# Mutating a minibinder against a mimivirus BTB domain

The target was the BTB domain of putative BTB/POZ domain-containing protein L76 from Acanthamoeba polyphaga mimivirus.

Target sequence: TDIILEIEDDNSIITMNLHKNILAASCSYFDRLFNGNFLDSNTQKVKINVSNSLITKNIIKSFYGQENDVID

Starting binder: PPNRVYSPEERITLILGAIILRGLQLLEKRPNYVRLRRFIRDAIRYIVPRDPALSALREAVDADDWDRVLELVREAAQ

Backbone model:
């Protein structure tokens, strides 16, 4: 892994160790972030704030080809 | 070739944009996933107040027009 994503909501923080090349291959937003500017390509850790960290985690796992269980 | 360094705010916006777009794709497969729909609405509302030029996206979210939301997010990704 080469990037750490900290996902914080009001109740918890989830940490995911992820792969820039997998994310960039799955989504142009990640491709733009990691491959479109060489200074940002060295990003190793990013924290985001969301309303639901578990849903965010499940969305990110789907980039790896996994269908996550839908809780709703 | 672009040589622009992204600000911390732009980096977060790109990450959230990726999450929103993927969430919309997942919602298209499971349209009754109410908690996912609410999550995406909250995420969009978080991003939109930081950039007033995104008023069309805010209006689409407020109108519950998820096809329009997806279209606008895909256009922004280009």
């Amino acid at each position: 892994t080469d990037i750490i994503l900290e996902i914080e909501d009001d109740n918890s923080i989830i940490t995911m160790n992820l792969h820039k090349n997998i994310l960039a291959a799955s989504c142009s937003y990640f491709d733009r972030l990691f491959n479109g500017n060489f200074l940002d390509s060295n990003t190793q850790k990013v924290k985001i704030n969301v309303s639901n960290s578990l849903i965010t985690k499940n969305i990110i796992k789907s980039f790896y080809g996994q269908e996550n269980d839908v809780i709703d | 070739p672009p040589n622009r360094v992204y600000s911390p705010e732009e980096r977060i916006t790109l990450i959230l944009g990726a999450i929103i777009l993927r969430g919309l794709q997942l919602l298209e497969k499971r349209p009754n996933y109410v908690r996912l729909r609410r999550f995406i609405r909250d995420a969009i509302r978080y991003i939109v107040p930081r950039d007033p030029a995104l008023s069309a996206l805010r209006e689409a979210v407020d109108a519950d027009d998820w096809d329009r939301v997806l279209e606008l997010v895909r256009e922004a990704a280009q």

All structures here were modelled, so read every effect on binding as a prediction, not a measurement.

## Binder helix 2 and the loop before it

In round 1, variant Y33R/F39A showed about the same predicted affinity as the starting binder. Loop residue Y33 had rested against target V70 and D72, while arginine kept only D72. On helix 2, F39 had covered target N52, I55, T56 and I59, while the much smaller alanine reached only I55. The contacts did not explain why these losses were tolerated. The starting binder remained the current lead.

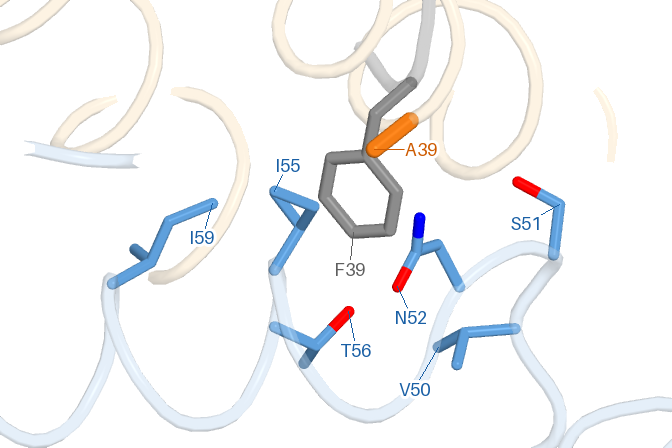
F39A beside target N52, I55, T56 and I59, with the old side chain in gray, the new one in orange and target residues in blue. Throughout, dashed lines are the polar contacts of just the one model drawn; only those that persist from model to model count as bonds in the text.

## Along binder helix 1

In round 2, G17L/G23A made the modelled binder stick more tightly. Both helix 1 glycines had only grazed the target, whereas L17 packed against target Y29 and A23 against target I59. Replacing glycine adds nonpolar surface and usually steadies a helix, so either mutation could have helped. This variant became the current lead.

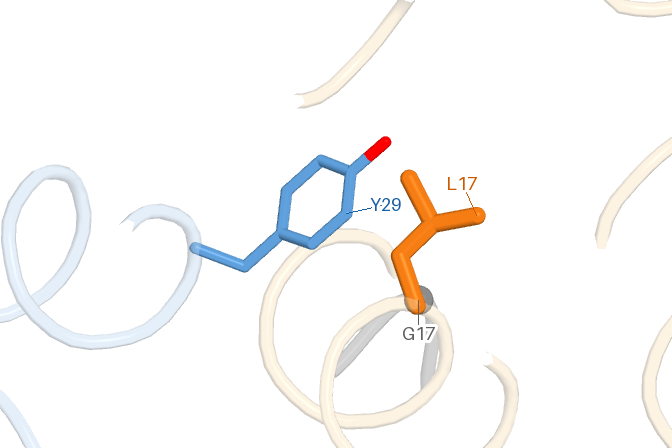
G17L beside target Y29.

In round 3, the L14K/L16A change sharply decreased predicted affinity and was discarded. Binder L14 had lain against target R32 and L33, but lysine shifted to target Y29. Alanine lost the faint contacts that L16 had made with target I48 and V50. Less hydrophobic surface, or a positive charge introduced near target R32, may have been responsible.

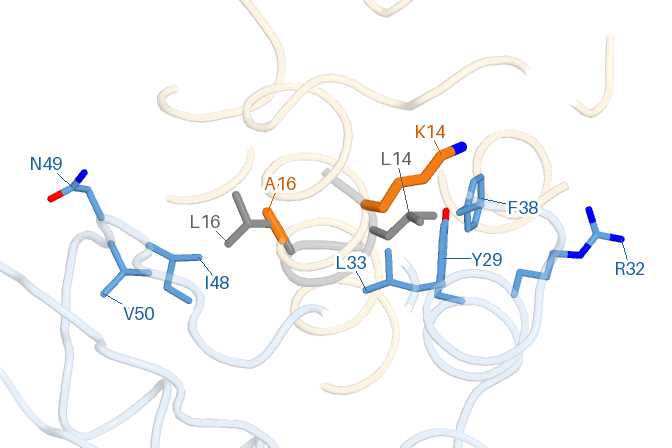
L14K/L16A among target Y29, R32, L33, I48 and V50.

L14Y/L16Y weakened predicted binding in round 4. Binder Y14 touched target Y29, R32 and F38 but gave up L33. Y16 met target I48 and N49 and hydrogen-bonded to the N49 backbone. Added contacts thus did not guarantee a gain. Both replacements for L14 lost target L33, a possible shared cause, though neither was tested alone. The leucines stayed.

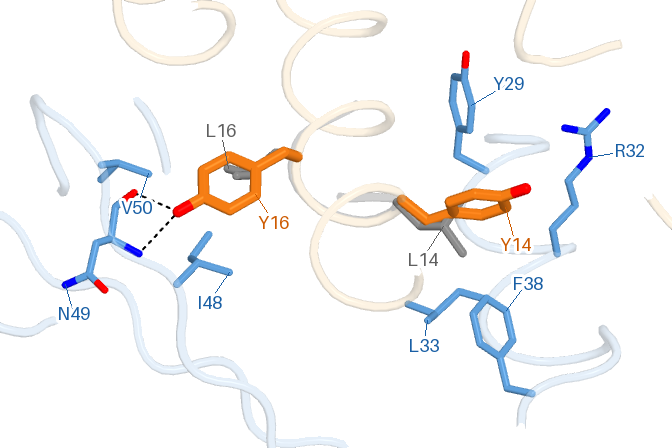
L14Y/L16Y among target Y29, R32, L33, F38, I48 and N49.

With R11Y/A23L applied in round 5, predicted binding was greatly reduced, and the pair was dropped. Binder R11 had formed a salt bridge with target D40 and a hydrogen bond with T43, while lying against L33, F38 and V46. The variant could not be placed reliably, leaving its contacts unknown. Tyrosine lacks the charge for that salt bridge, and leucine may have been too bulky where A23 met target I59.

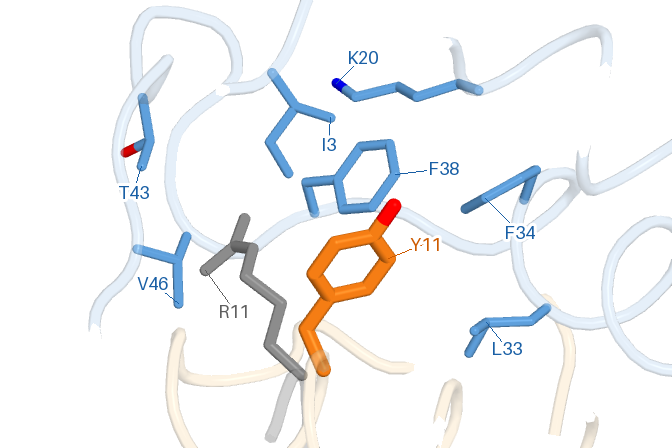
R11Y with target L33, F38, T43 and V46.

Variant I15T/L21A, in round 6, showed a large loss in computed affinity and was rejected. Binder I15 had nestled among target L5, F30, L33, V46 and I48, and L21 had leaned on target Y29. No dependable binding mode emerged. A polar threonine probably suited that oily cluster poorly, and alanine offered less surface to the tyrosine ring.

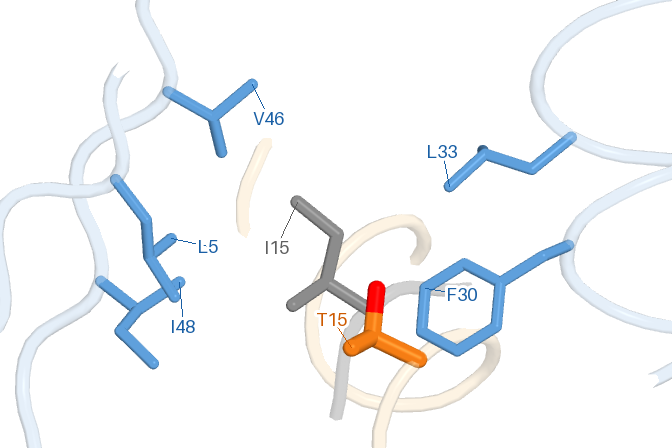
I15T among target L5, F30, L33, V46 and I48.

## Target I59 and the nearby loop

In round 7, R22L/R30F was predicted to make the binder hold on far less tightly. On helix 1, R22 had stretched along target I59, S62 and F63, with a hydrogen bond to S62 and a salt bridge to E67. Binder loop residue R30 had touched target I71. The new arrangement was uncertain, but leucine could supply neither polar interaction of R22, which plausibly contributed. Both arginines were retained.

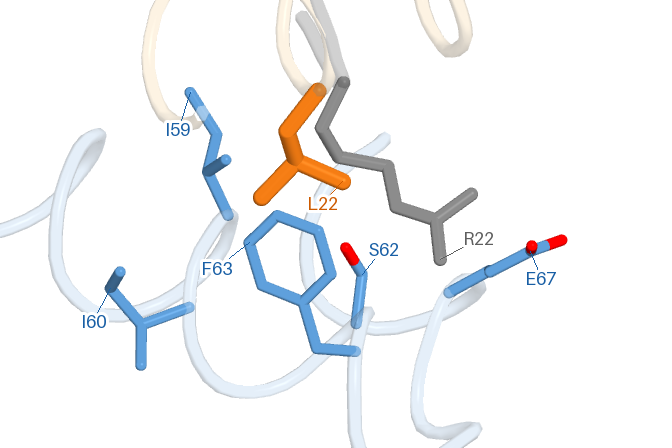
R22L, overlaid on the earlier design's pose, near target I59, S62, F63 and E67.

Within the binder, the A23V/F39L change of round 8 decreased predicted affinity steeply and was not kept. Both original residues had contacted target I59, with F39 also spanning target N52, I55 and T56. The model gave no trustworthy placement. Branched valine is less favorable than alanine in a helix, and leucine lacks a broad ring, so either might have disturbed the fit.

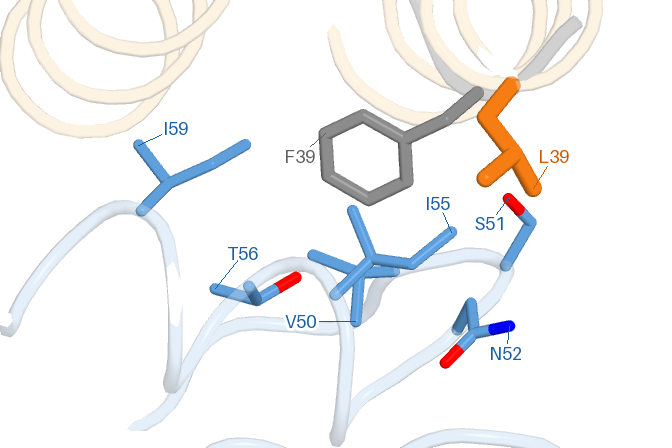
F39L, overlaid on the earlier design's pose, near target N52, I55, T56 and I59.

L17G/Y33R weakened modelled binding in round 9 and was set aside. Restoring glycine removed most of the contact with target Y29. Binder Y33 had hydrogen-bonded to the backbone of target V70 and touched I71 and D72, while arginine again kept only D72. Since Y33R had been tolerated in round 1, the loss hinted that L17 mattered, although the background and partner mutation differed.

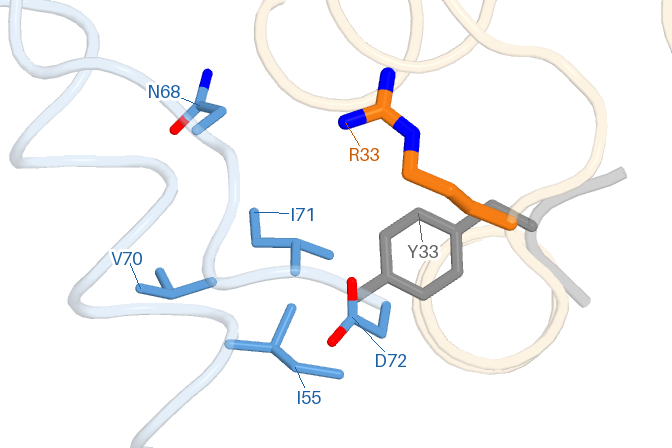
Y33R beside target V70, I71 and D72.

## The surface around target F30

With E10S/I15A applied in round 10, binding was expected to be much reduced, so the current lead stood. On helix 1, E10 had only brushed target F38, whereas I15 had filled the hydrophobic cluster around target F30. Although the variant's position was unresolved, shrinking I15 seemed the likelier cause.

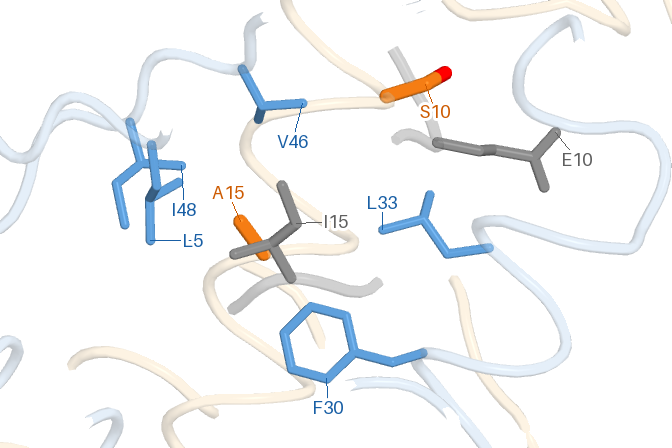
E10S/I15A with target L5, F30, L33, V46 and I48.

In round 11, variant L17G/A18E suffered a large predicted loss in affinity and was discarded. Binder L17 and A18 had sat against target Y29 and F30, respectively, and the new contacts could not be assigned. Besides the missing leucine, a charged glutamate pressed toward a nonpolar ring was probably costly.

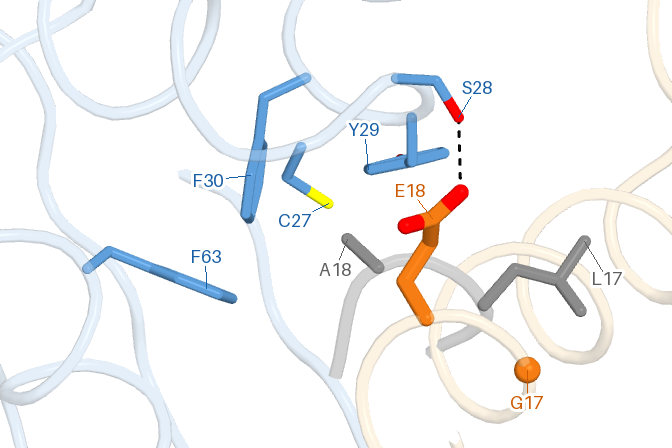
L17G/A18E near target Y29, F30 and F63.

In round 12, I15Y/R30H made the binder stick far less tightly in the prediction, and it too was dropped. No reliable complex showed what replaced the contacts of I15 with the target's F30 cluster or of R30 with target I71. Tyrosine may have overfilled the cluster. Smaller, more polar and larger replacements for I15 had all accompanied large losses, suggesting a close fit, though each came with another mutation.

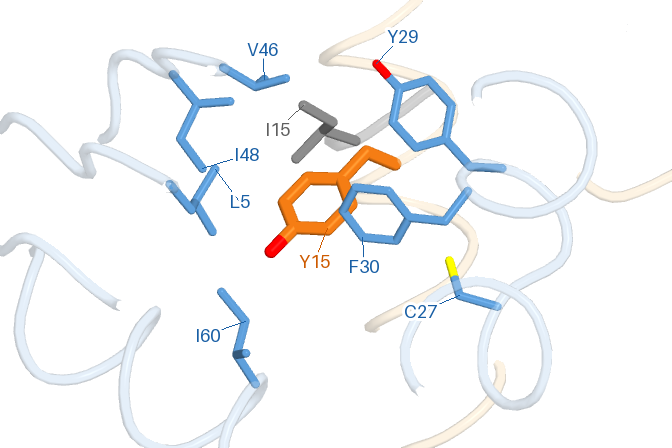
I15Y among target L5, F30, V46, I48 and I60.

## Binder helix 2 and the N-terminal loop

In round 13, the F39A/D42N change greatly decreased computed affinity and was rejected. Binder F39 had covered the target's I55, T56 and I59 patch, while D42 had only skimmed target S51. The variant had no well-defined placement. F39A had been tolerated in round 1, so the ring may have mattered more in this background, or D42N may have cost more than its faint contact suggested.

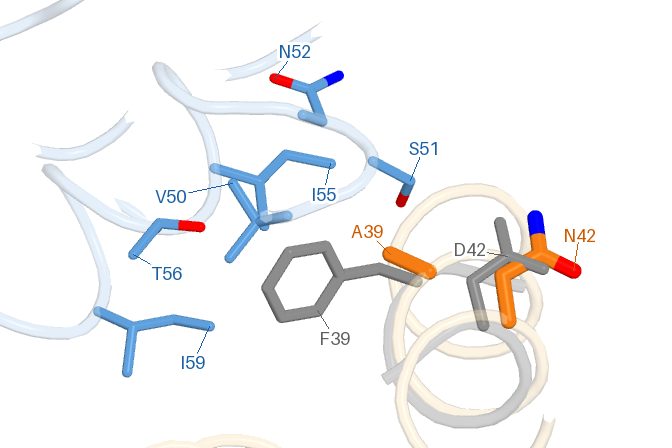
F39A/D42N, overlaid on the earlier design's pose, near target S51, N52, I55, T56 and I59.

V5P/P8Q improved predicted binding in round 14. In the binder's N-terminal loop, V5 had touched target L39, and proline reached D40 as well. On helix 1, P8 had grazed target D40, while glutamine lightly met target K45, V46 and K47. Nearby, binder R4 gained a backbone hydrogen bond to target N37. Binder Y6 gained a hydrogen bond to the target R32 backbone and traded contact with target F38 for L33. Proline restricts the backbone, so relocating it may have shaped the loop favorably. The pair was carried forward in the current lead.

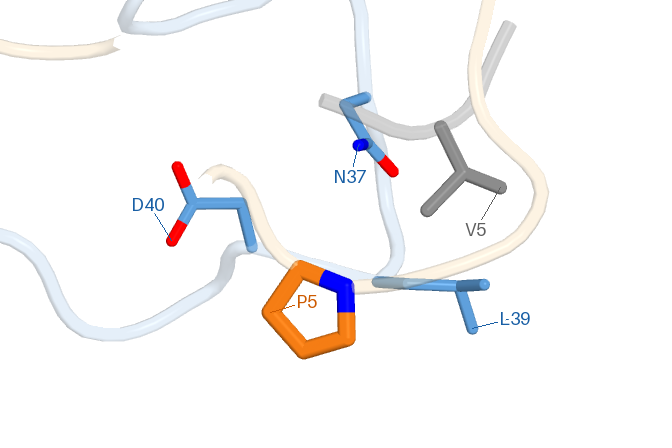
V5P, with the old binder overlaid on the new pose, beside target N37, L39 and D40.

With L21E/F39Q applied in round 15, predicted binding fell sharply, and neither mutation was kept. Binder L21 had rested on target Y29, and F39 on target N52, I55, T56 and I59. The variant's contacts were uncertain, but charged and polar side chains presumably gained too little on these largely nonpolar surfaces to repay the cost of shedding water.

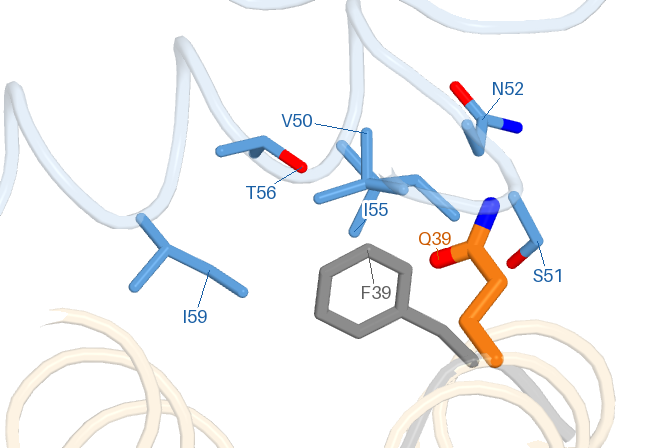
F39Q, overlaid on the earlier design's pose, near target N52, I55, T56 and I59.

Variant Y6S/Y46Q, in round 16, showed a loss in predicted affinity and was set aside. Binder Y6 had bonded to the target R32 backbone and touched target L33, N37 and D40. Serine made no lasting contact, and binder R4 also lost its bond to target N37. On helix 2, Y46Q exchanged packing against target N49 for a hydrogen bond to its backbone. A loosened N-terminal loop seemed the likelier explanation.

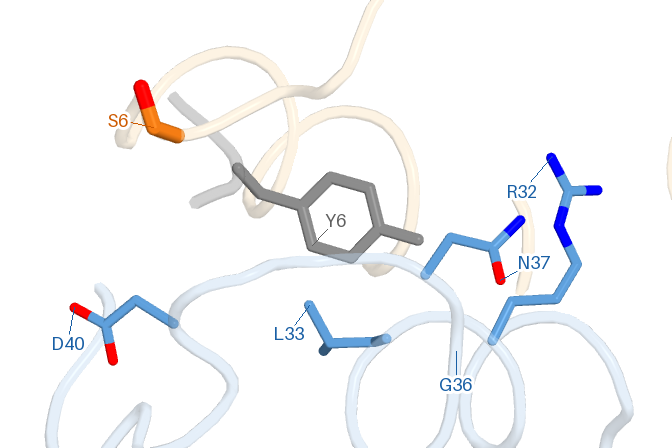
Y6S beside target R32, L33, N37 and D40.

## The whole interface

The best design came from round 14 and carried V5P/P8Q/G17L/G23A. Its predicted binding was far better than that of the starting binder, and its interface was modelled with confidence.

Final binder: PPNRPYSQEERITLILLAIILRALQLLEKRPNYVRLRRFIRDAIRYIVPRDPALSALREAVDADDWDRVLELVREAAQ

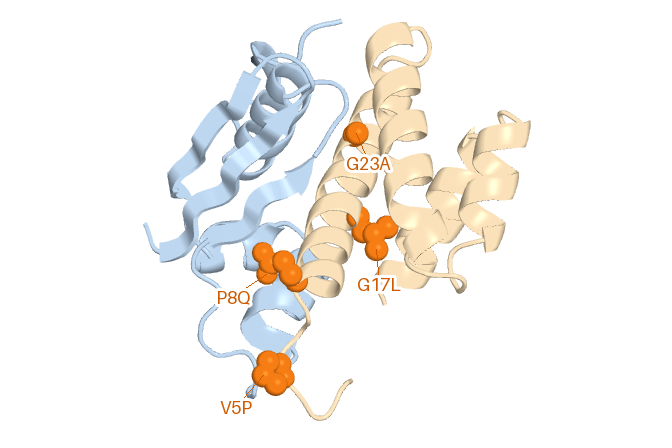
The final complex, with the target in pale blue, the binder in pale orange and side chains that differ from the start as orange spheres.

Because mutations came in pairs, the preference at any single position remained an inference. The predictions favored a closely fitted nonpolar face on binder helix 1: I15 in the cluster around target F30, L14 on target L33, L17 and L21 on target Y29, and small alanines at positions 18 and 23. Around it, they favored binder R11 and R22 paired with target D40 and E67, aromatic Y6 and Y33 in the loops, and P5 together with Q8. Once L17 and A23 were present, they also favored keeping aromatic F39 over target I55, T56 and I59. They argued against charged or polar groups on the nonpolar face, glycine at binder position 17, extra bulk in snug sites, and removal of the salt-bridging arginines.